Side-chain changes in a minibinder against a ribosomal RNA methylase domain protein

The target was a Nitrospirota protein annotated as containing a ribosomal RNA adenine methylase transferase N-terminal domain. Its site combined a largely hydrophobic stretch near the start of the chain with a region, farther along, of loops and neighbouring elements bearing both nonpolar and charged side chains.

Target sequence: MCAVCPSWLSFILYNPLRKAFTDRAKILEESGITPDSIVLEIGAGNGFLTEVLAGRAQKVIAVELQDGMVRKLEKRIERLRDRVEIVRADIAALTLGDGIADVCLLYYSFHEVSNKEGAVTQISRAVRKGGILSIYEPAIEVTKRAMEKTVAAFEQKGFLREVISDRTFTRFARLRKKADT

Starting binder sequence: SDEEDDRRELMAALKKYLAEFQSLLATLLAMGPEGNQYLRDMVAFARAFIRYIKRKMKELAAQ

In silico complex, binder last:
Amino acid sequence: MCAVCPSWLSFILYNPLRKAFTDRAKILEESGITPDSIVLEIGAGNGFLTEVLAGRAQKVIAVELQDGMVRKLEKRIERLRDRVEIVRADIAALTLGDGIADVCLLYYSFHEVSNKEGAVTQISRAVRKGGILSIYEPAIEVTKRAMEKTVAAFEQKGFLREVISDRTFTRFARLRKKADT
Amino acid sequence: SDEEDDRRELMAALKKYLAEFQSLLATLLAMGPEGNQYLRDMVAFARAFIRYIKRKMKELAAQ
């Protein structure tokens, strides 16, 4: 249920209030995204981040479950469509190739996943060795304890913590998948 | 309990957000939004988000 992200909220968040609360360039920098990156975006929504990801990365694989969001996503990134593969799916039920992504970005999306164990499995397989998993969660929906549980689940799949940061509105974690030993 | 600690943490965050957005709304209204579509949109958003925060606080308090 996307009661938190109605379409009018996307409009407002793209305006001056959004600049006060969201620095998309900083999110891309914190997530280690480069022009050579293949980025897996889980819960792309209406494409708020997808549009800047598509402008900065080699390719974006944008996973979104809801038809209404996919339609908005398509409209937002239409001029960048050759850089974006849209996948309408639940990440927990989606099998992507092993190690296909340099960076996986979960922007305010992981707490909405019903099958978190399945999602952890599929995301962990999709991120290449040495790749980045970048997780942002809203502080009013996700407690410190809940965020720690999420990070621990990915640690069990071979990720290491690089950055853990609690901010006024956001909990952030950047994890790195271990290279082969 | 961990559930009670979580509830207290979430309620504290919601109260902080409510105060911040109520202050934002007061500022926007003082700017006189009537002739400015962007200001009217920001007022509408602030009002809607305040309603959302209050609904979440009510739901959380009922647990």

The 63-residue binder met the site with two helices. Each round changed the best variant so far, called the working design. All structures and effects described here were computed, and none was measured.

1. Changing phenylalanine 21 to tyrosine in the binder's first helix left computed binding about level. Neither ring made steady contact with the target, so the added hydroxyl had no evident partner there. Binder Ala13 gained a contact with target Ala139, but the change was not kept.

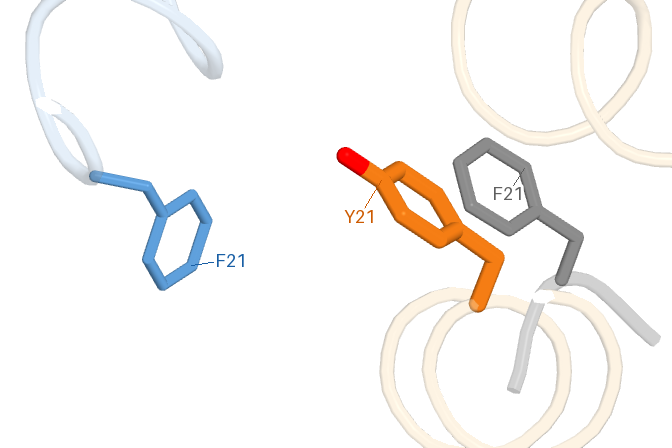
Binder phenylalanine 21 to tyrosine beside the target's own Phe21, with the old side chain gray, the new one orange and the target blue. Only one of the repeated predictions is pictured each time, with dashes for its possible hydrogen bonds; some don't hold up in repeat predictions, and the text doesn't count them.

2. Aspartate 6 to alanine in the first helix, together with phenylalanine 45 to tyrosine in the second, was predicted to weaken binding. Binder Asp6 had rested against target Thr143 and formed a salt bridge with Arg145, while binder Phe45 had touched target Ile12. The variant could not be placed reliably on the target. Losing the charge pair may have mattered, but the two effects were not separated, and both changes were dropped.

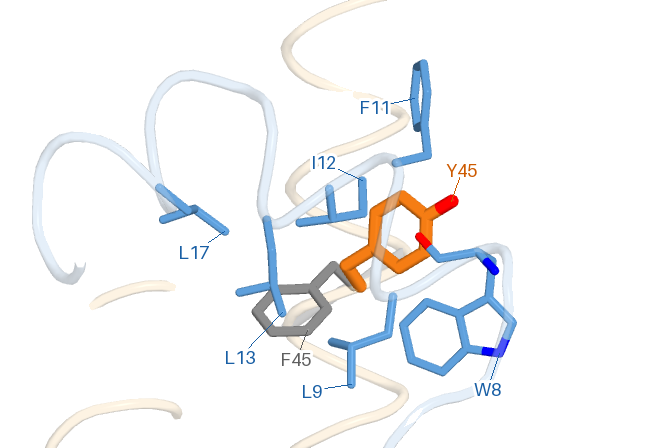
Binder phenylalanine 45 to tyrosine, overlaid on the earlier pose, near target Trp8, Phe11, Ile12 and Leu17.

3. With phenylalanine 45 to leucine alone, computed binding went down. Leucine preserved hydrophobic character but removed the flat ring that had lain against target Ile12. The modelled complex was too uncertain to show what replaced that contact, so Phe45 stayed.

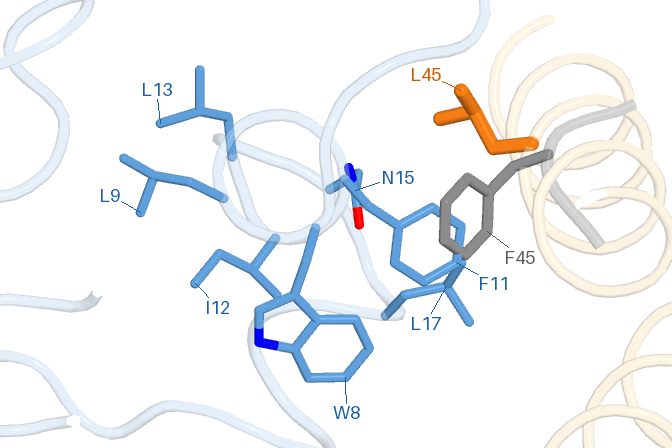
Binder phenylalanine 45 to leucine, near target Phe11, Ile12, Asn15 and Leu17.

4. Leucine 10 to methionine, in the first helix, lowered computed binding. The branched leucine had fitted against target Ile140 and Thr143. A longer, more flexible chain may have suited that loop less well, although there was no dependable pose to confirm this. Leucine was retained.

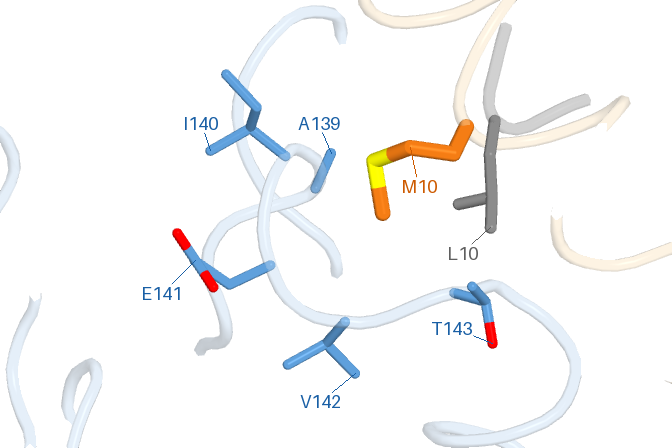
Binder leucine 10 to methionine, beside the target loop from Ala139 to Thr143.

5. In the second helix, phenylalanine 49 to leucine was predicted to weaken binding. The ring had only grazed target Ile140, and the variant's placement was uncertain, so the contacts did not explain the loss. The starting sequence remained the working design.

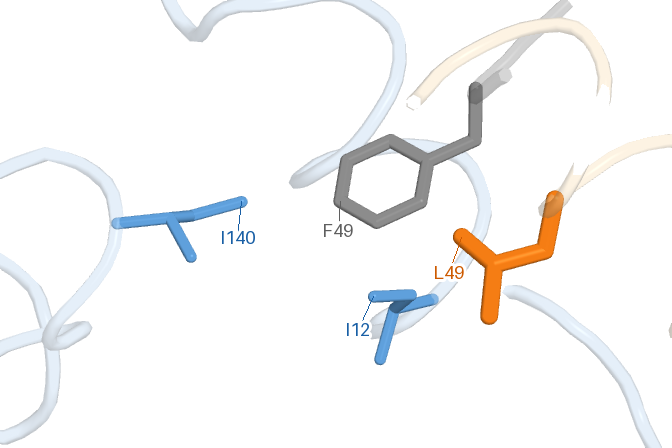
Binder phenylalanine 49 to leucine, with target Ile12 and Ile140.

6. On changing tyrosine 17 to threonine in the first helix, computed binding went up sharply. Tyrosine had pressed against target Ile140 and Phe169 and formed a hydrogen bond to the Phe169 backbone. Threonine kept only the packing with Phe169, while binder Leu10 gained contact with target Glu141. The smaller side chain probably let the helix seat better against the loops, outweighing the lost hydrogen bond. Thr17 was carried forward.

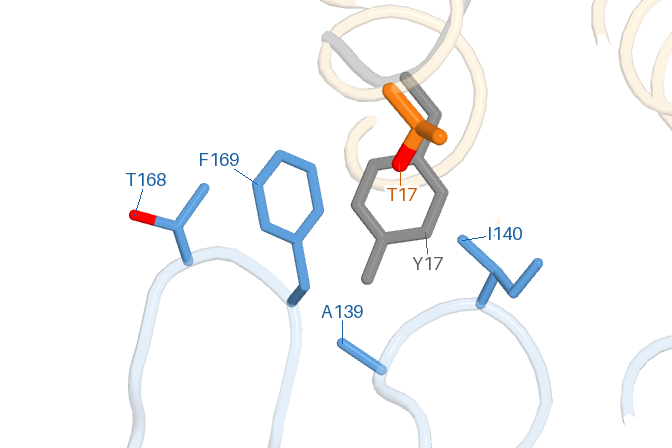
Binder tyrosine 17 to threonine, among target Ala139, Ile140, Thr168 and Phe169.

7. Leucine 14 to arginine, one turn back along that helix, was predicted to strengthen binding. Leucine had simply packed against target Ile140. Arginine preserved that contact and added a hydrogen bond to the Ile140 backbone and a salt bridge with target Glu141. Its hydrocarbon stem and charged tip apparently suited a loop with nonpolar and acidic residues side by side. Binder Thr17 also reached target Ile140, and Arg14 joined the working design.

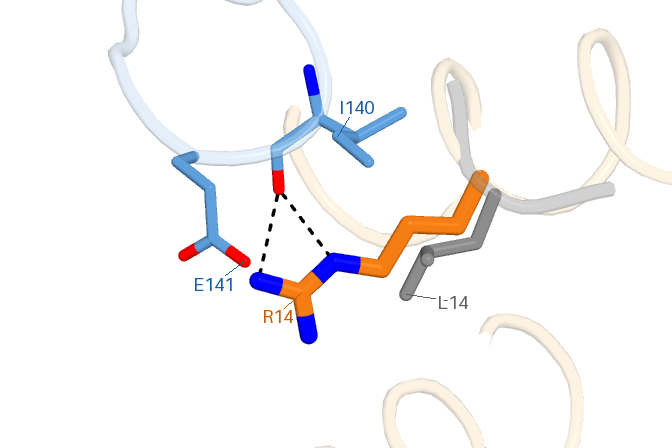
Binder leucine 14 to arginine, beside target Ile140 and Glu141.

8. Computed binding hardly moved when the second helix received tyrosine 38 to glutamate. The ring had leaned on target Leu17, whereas glutamate found no lasting partner, suggesting that this contact contributed little. The working design kept its tyrosine.

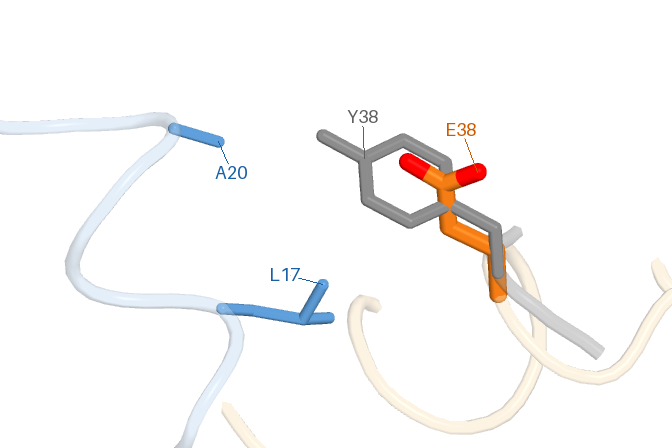
Binder tyrosine 38 to glutamate, with target Leu17 and Ala20.

9. Aspartate 2 to asparagine and lysine 16 to arginine, both in the first helix, made little difference to predicted binding. Asparagine lay against target Arg145 as aspartate had, so that contact seemed not to need a charge. Arginine lost the lysine's contact with target Thr168. Neither change was adopted.

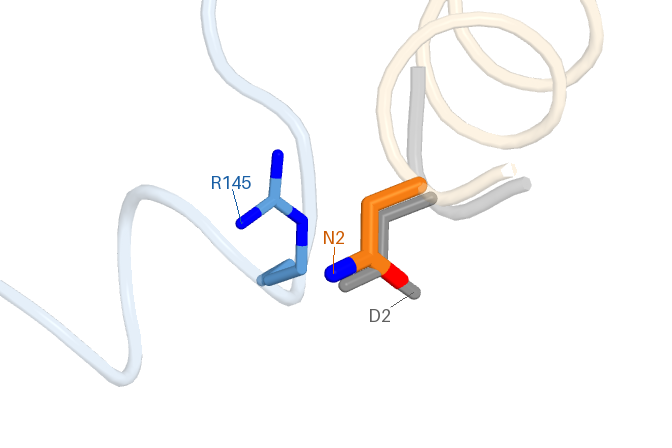
Binder aspartate 2 to asparagine, next to target Arg145.

10. Phenylalanine 21 to tyrosine was combined with phenylalanine 45 to glycine, and computed binding went up. Binder Phe45 had by now been contacting target Ile12, Asn15 and Phe21, whereas glycine merely brushed Asn15 and Leu17. Binder position 21, previously without a steady partner, met target Leu17. Binder Tyr38 left Leu17 and, along with Asp41 and Met42, settled against target Pro16. Removing the ring may have let the second helix resettle. However, tyrosine alone had been neutral in an earlier background and glycine was never tried alone, so the gain belonged to the pair. Both were kept.

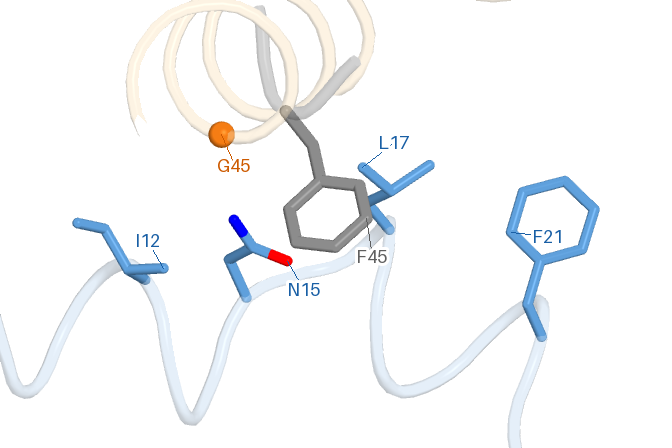
Binder phenylalanine 45 to glycine, among target Ile12, Asn15, Leu17 and Phe21.

11. Phenylalanine 49 to methionine left predicted binding essentially unchanged. The ring's packing against target Ile140 disappeared, and methionine made no steady contact in its place. That packing therefore appeared dispensable in this background, though Phe49 remained in the working design.

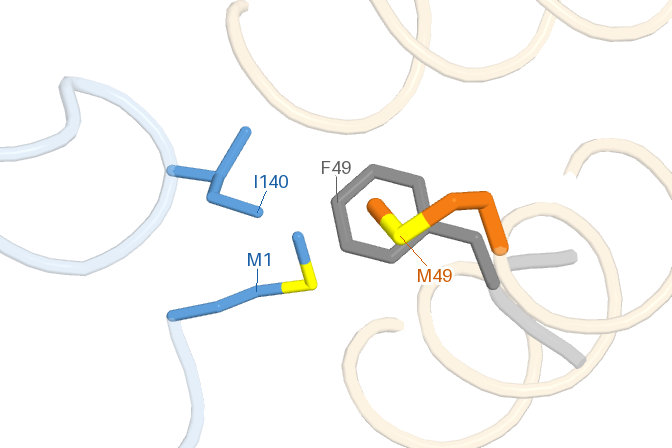
Binder phenylalanine 49 to methionine, with target Met1 and Ile140.

12. After leucine 10 to lysine and arginine 14 to tyrosine, computed binding went down steeply. Binder Leu10 had lain against target Glu141 and Thr143, while binder Arg14 had engaged Ile140 and Glu141. No trustworthy pose emerged. Placing a charge at a packing position and removing the arginine's salt bridge were both plausible causes, and both changes were discarded.

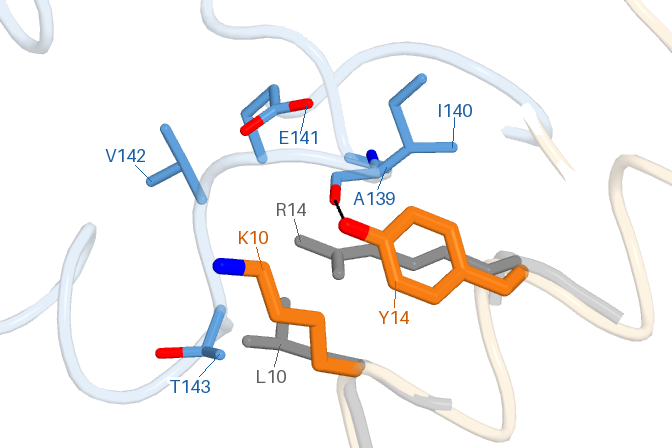
Binder leucine 10 to lysine and arginine 14 to tyrosine, along target Ala139 to Thr143.

13. Aspartate 6 to valine was predicted to weaken binding greatly. Valine still touched target Thr143 but could not form the salt bridge with Arg145. Binder Asp2, Glu9 and Met42 also lost their packing against target Arg145, Lys144 and Pro16, respectively. The charge pair thus seemed to anchor this end of the first helix, a reading consistent with round 2. Aspartate stayed.

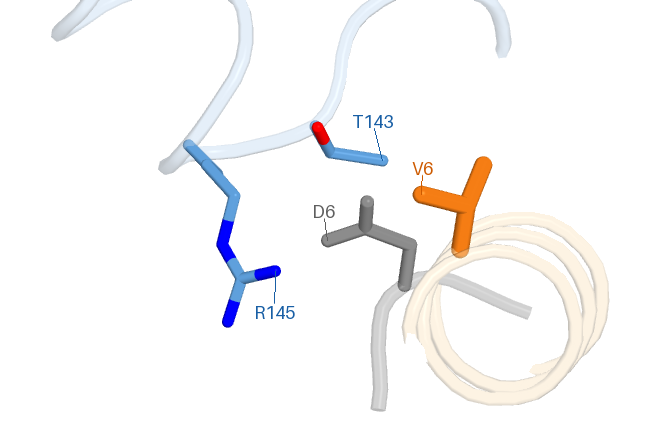
Binder aspartate 6 to valine, beside target Thr143 and Arg145.

14. Glutamate 20 to phenylalanine in the first helix, paired with phenylalanine 49 to methionine in the second, raised computed binding. Glutamate had touched only target Phe169, but the new ring reached both Phe169 and Phe21 of the target. Position 49 exchanged target Ile140 for Ile12, and binder Lys16 lost contact with target Thr168. Because methionine alone had been neutral in the same working design, the gain probably came from matching an aromatic side chain to an aromatic patch, perhaps with help from Met49. Both changes were carried forward.

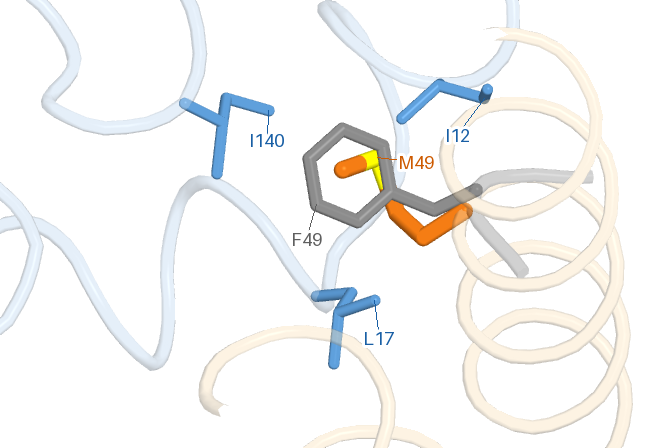
Binder phenylalanine 49 to methionine, with target Ile12, Leu17 and Ile140.

15. With methionine 49 to arginine and isoleucine 53 to histidine in the second helix, computed binding went down. Methionine's packing against target Ile12 gave way to glancing contacts with Tyr14, Leu17 and Arg18 of the target, while position 53 only skimmed target Ile140 in either form. Binder Thr17 and Asp41 parted from target Ile140 and Pro16, respectively, and binder Tyr52 lost its hydrogen bond to target Glu141. The more polar pair may have disturbed the fit over nonpolar surface. Neither change was kept.

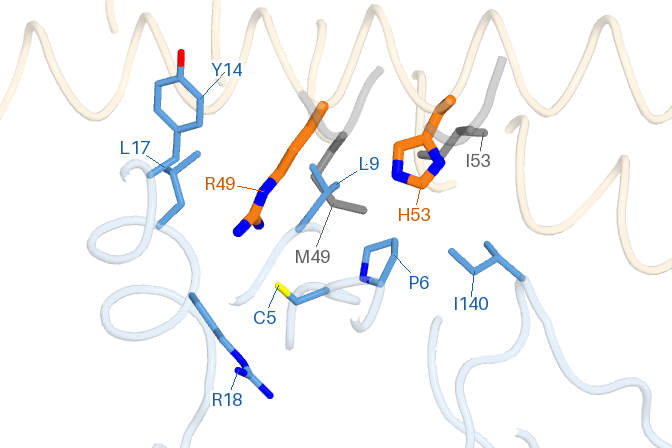
Binder methionine 49 to arginine and isoleucine 53 to histidine, with target residues including Tyr14, Leu17, Arg18 and Ile140.

The best design overall came from round 14 and differed from the start by Arg14, Thr17, Phe20, Tyr21, Gly45 and Met49. Its interface was modelled with confidence, and its predicted binding was far stronger than that of the starting binder.

Final binder sequence: SDEEDDRRELMAARKKTLAFYQSLLATLLAMGPEGNQYLRDMVAGARAMIRYIKRKMKELAAQ

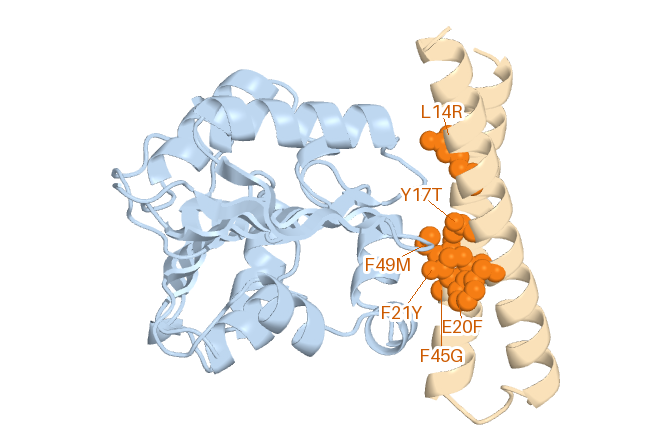
The whole final complex, with the target pale blue, the binder pale orange and side chains that differ from the start as orange spheres.

The predictions favored a first helix that matched the target's charges. Binder Asp6 paired with target Arg145, and binder Arg14 with target Glu141 and the Ile140 backbone. Binder Glu9, never varied, paired with target Arg171. Along the same face, the preferred side chains were leucine at position 10, compact threonine at 17, and an aromatic ring at 20 against target Phe21 and Phe169.

Over the target's hydrophobic stretch, the predictions favored binder Tyr21 and Gly45 as a pair, with the second helix lying against target Pro16, and accepted methionine at 49 against target Ile12. Binder Tyr52 and Lys56 gave target Glu141 further polar partners, although their contributions were not tested. The changes to avoid were removing the acid at position 6, placing bulky tyrosine at 17, replacing Leu10 with methionine, exchanging Leu10 and Arg14 for lysine and tyrosine, and making 49 and 53 polar together. Leucine at 45 or 49 also lowered computed binding in the starting design, so hydrophobic character alone did not ensure a fit.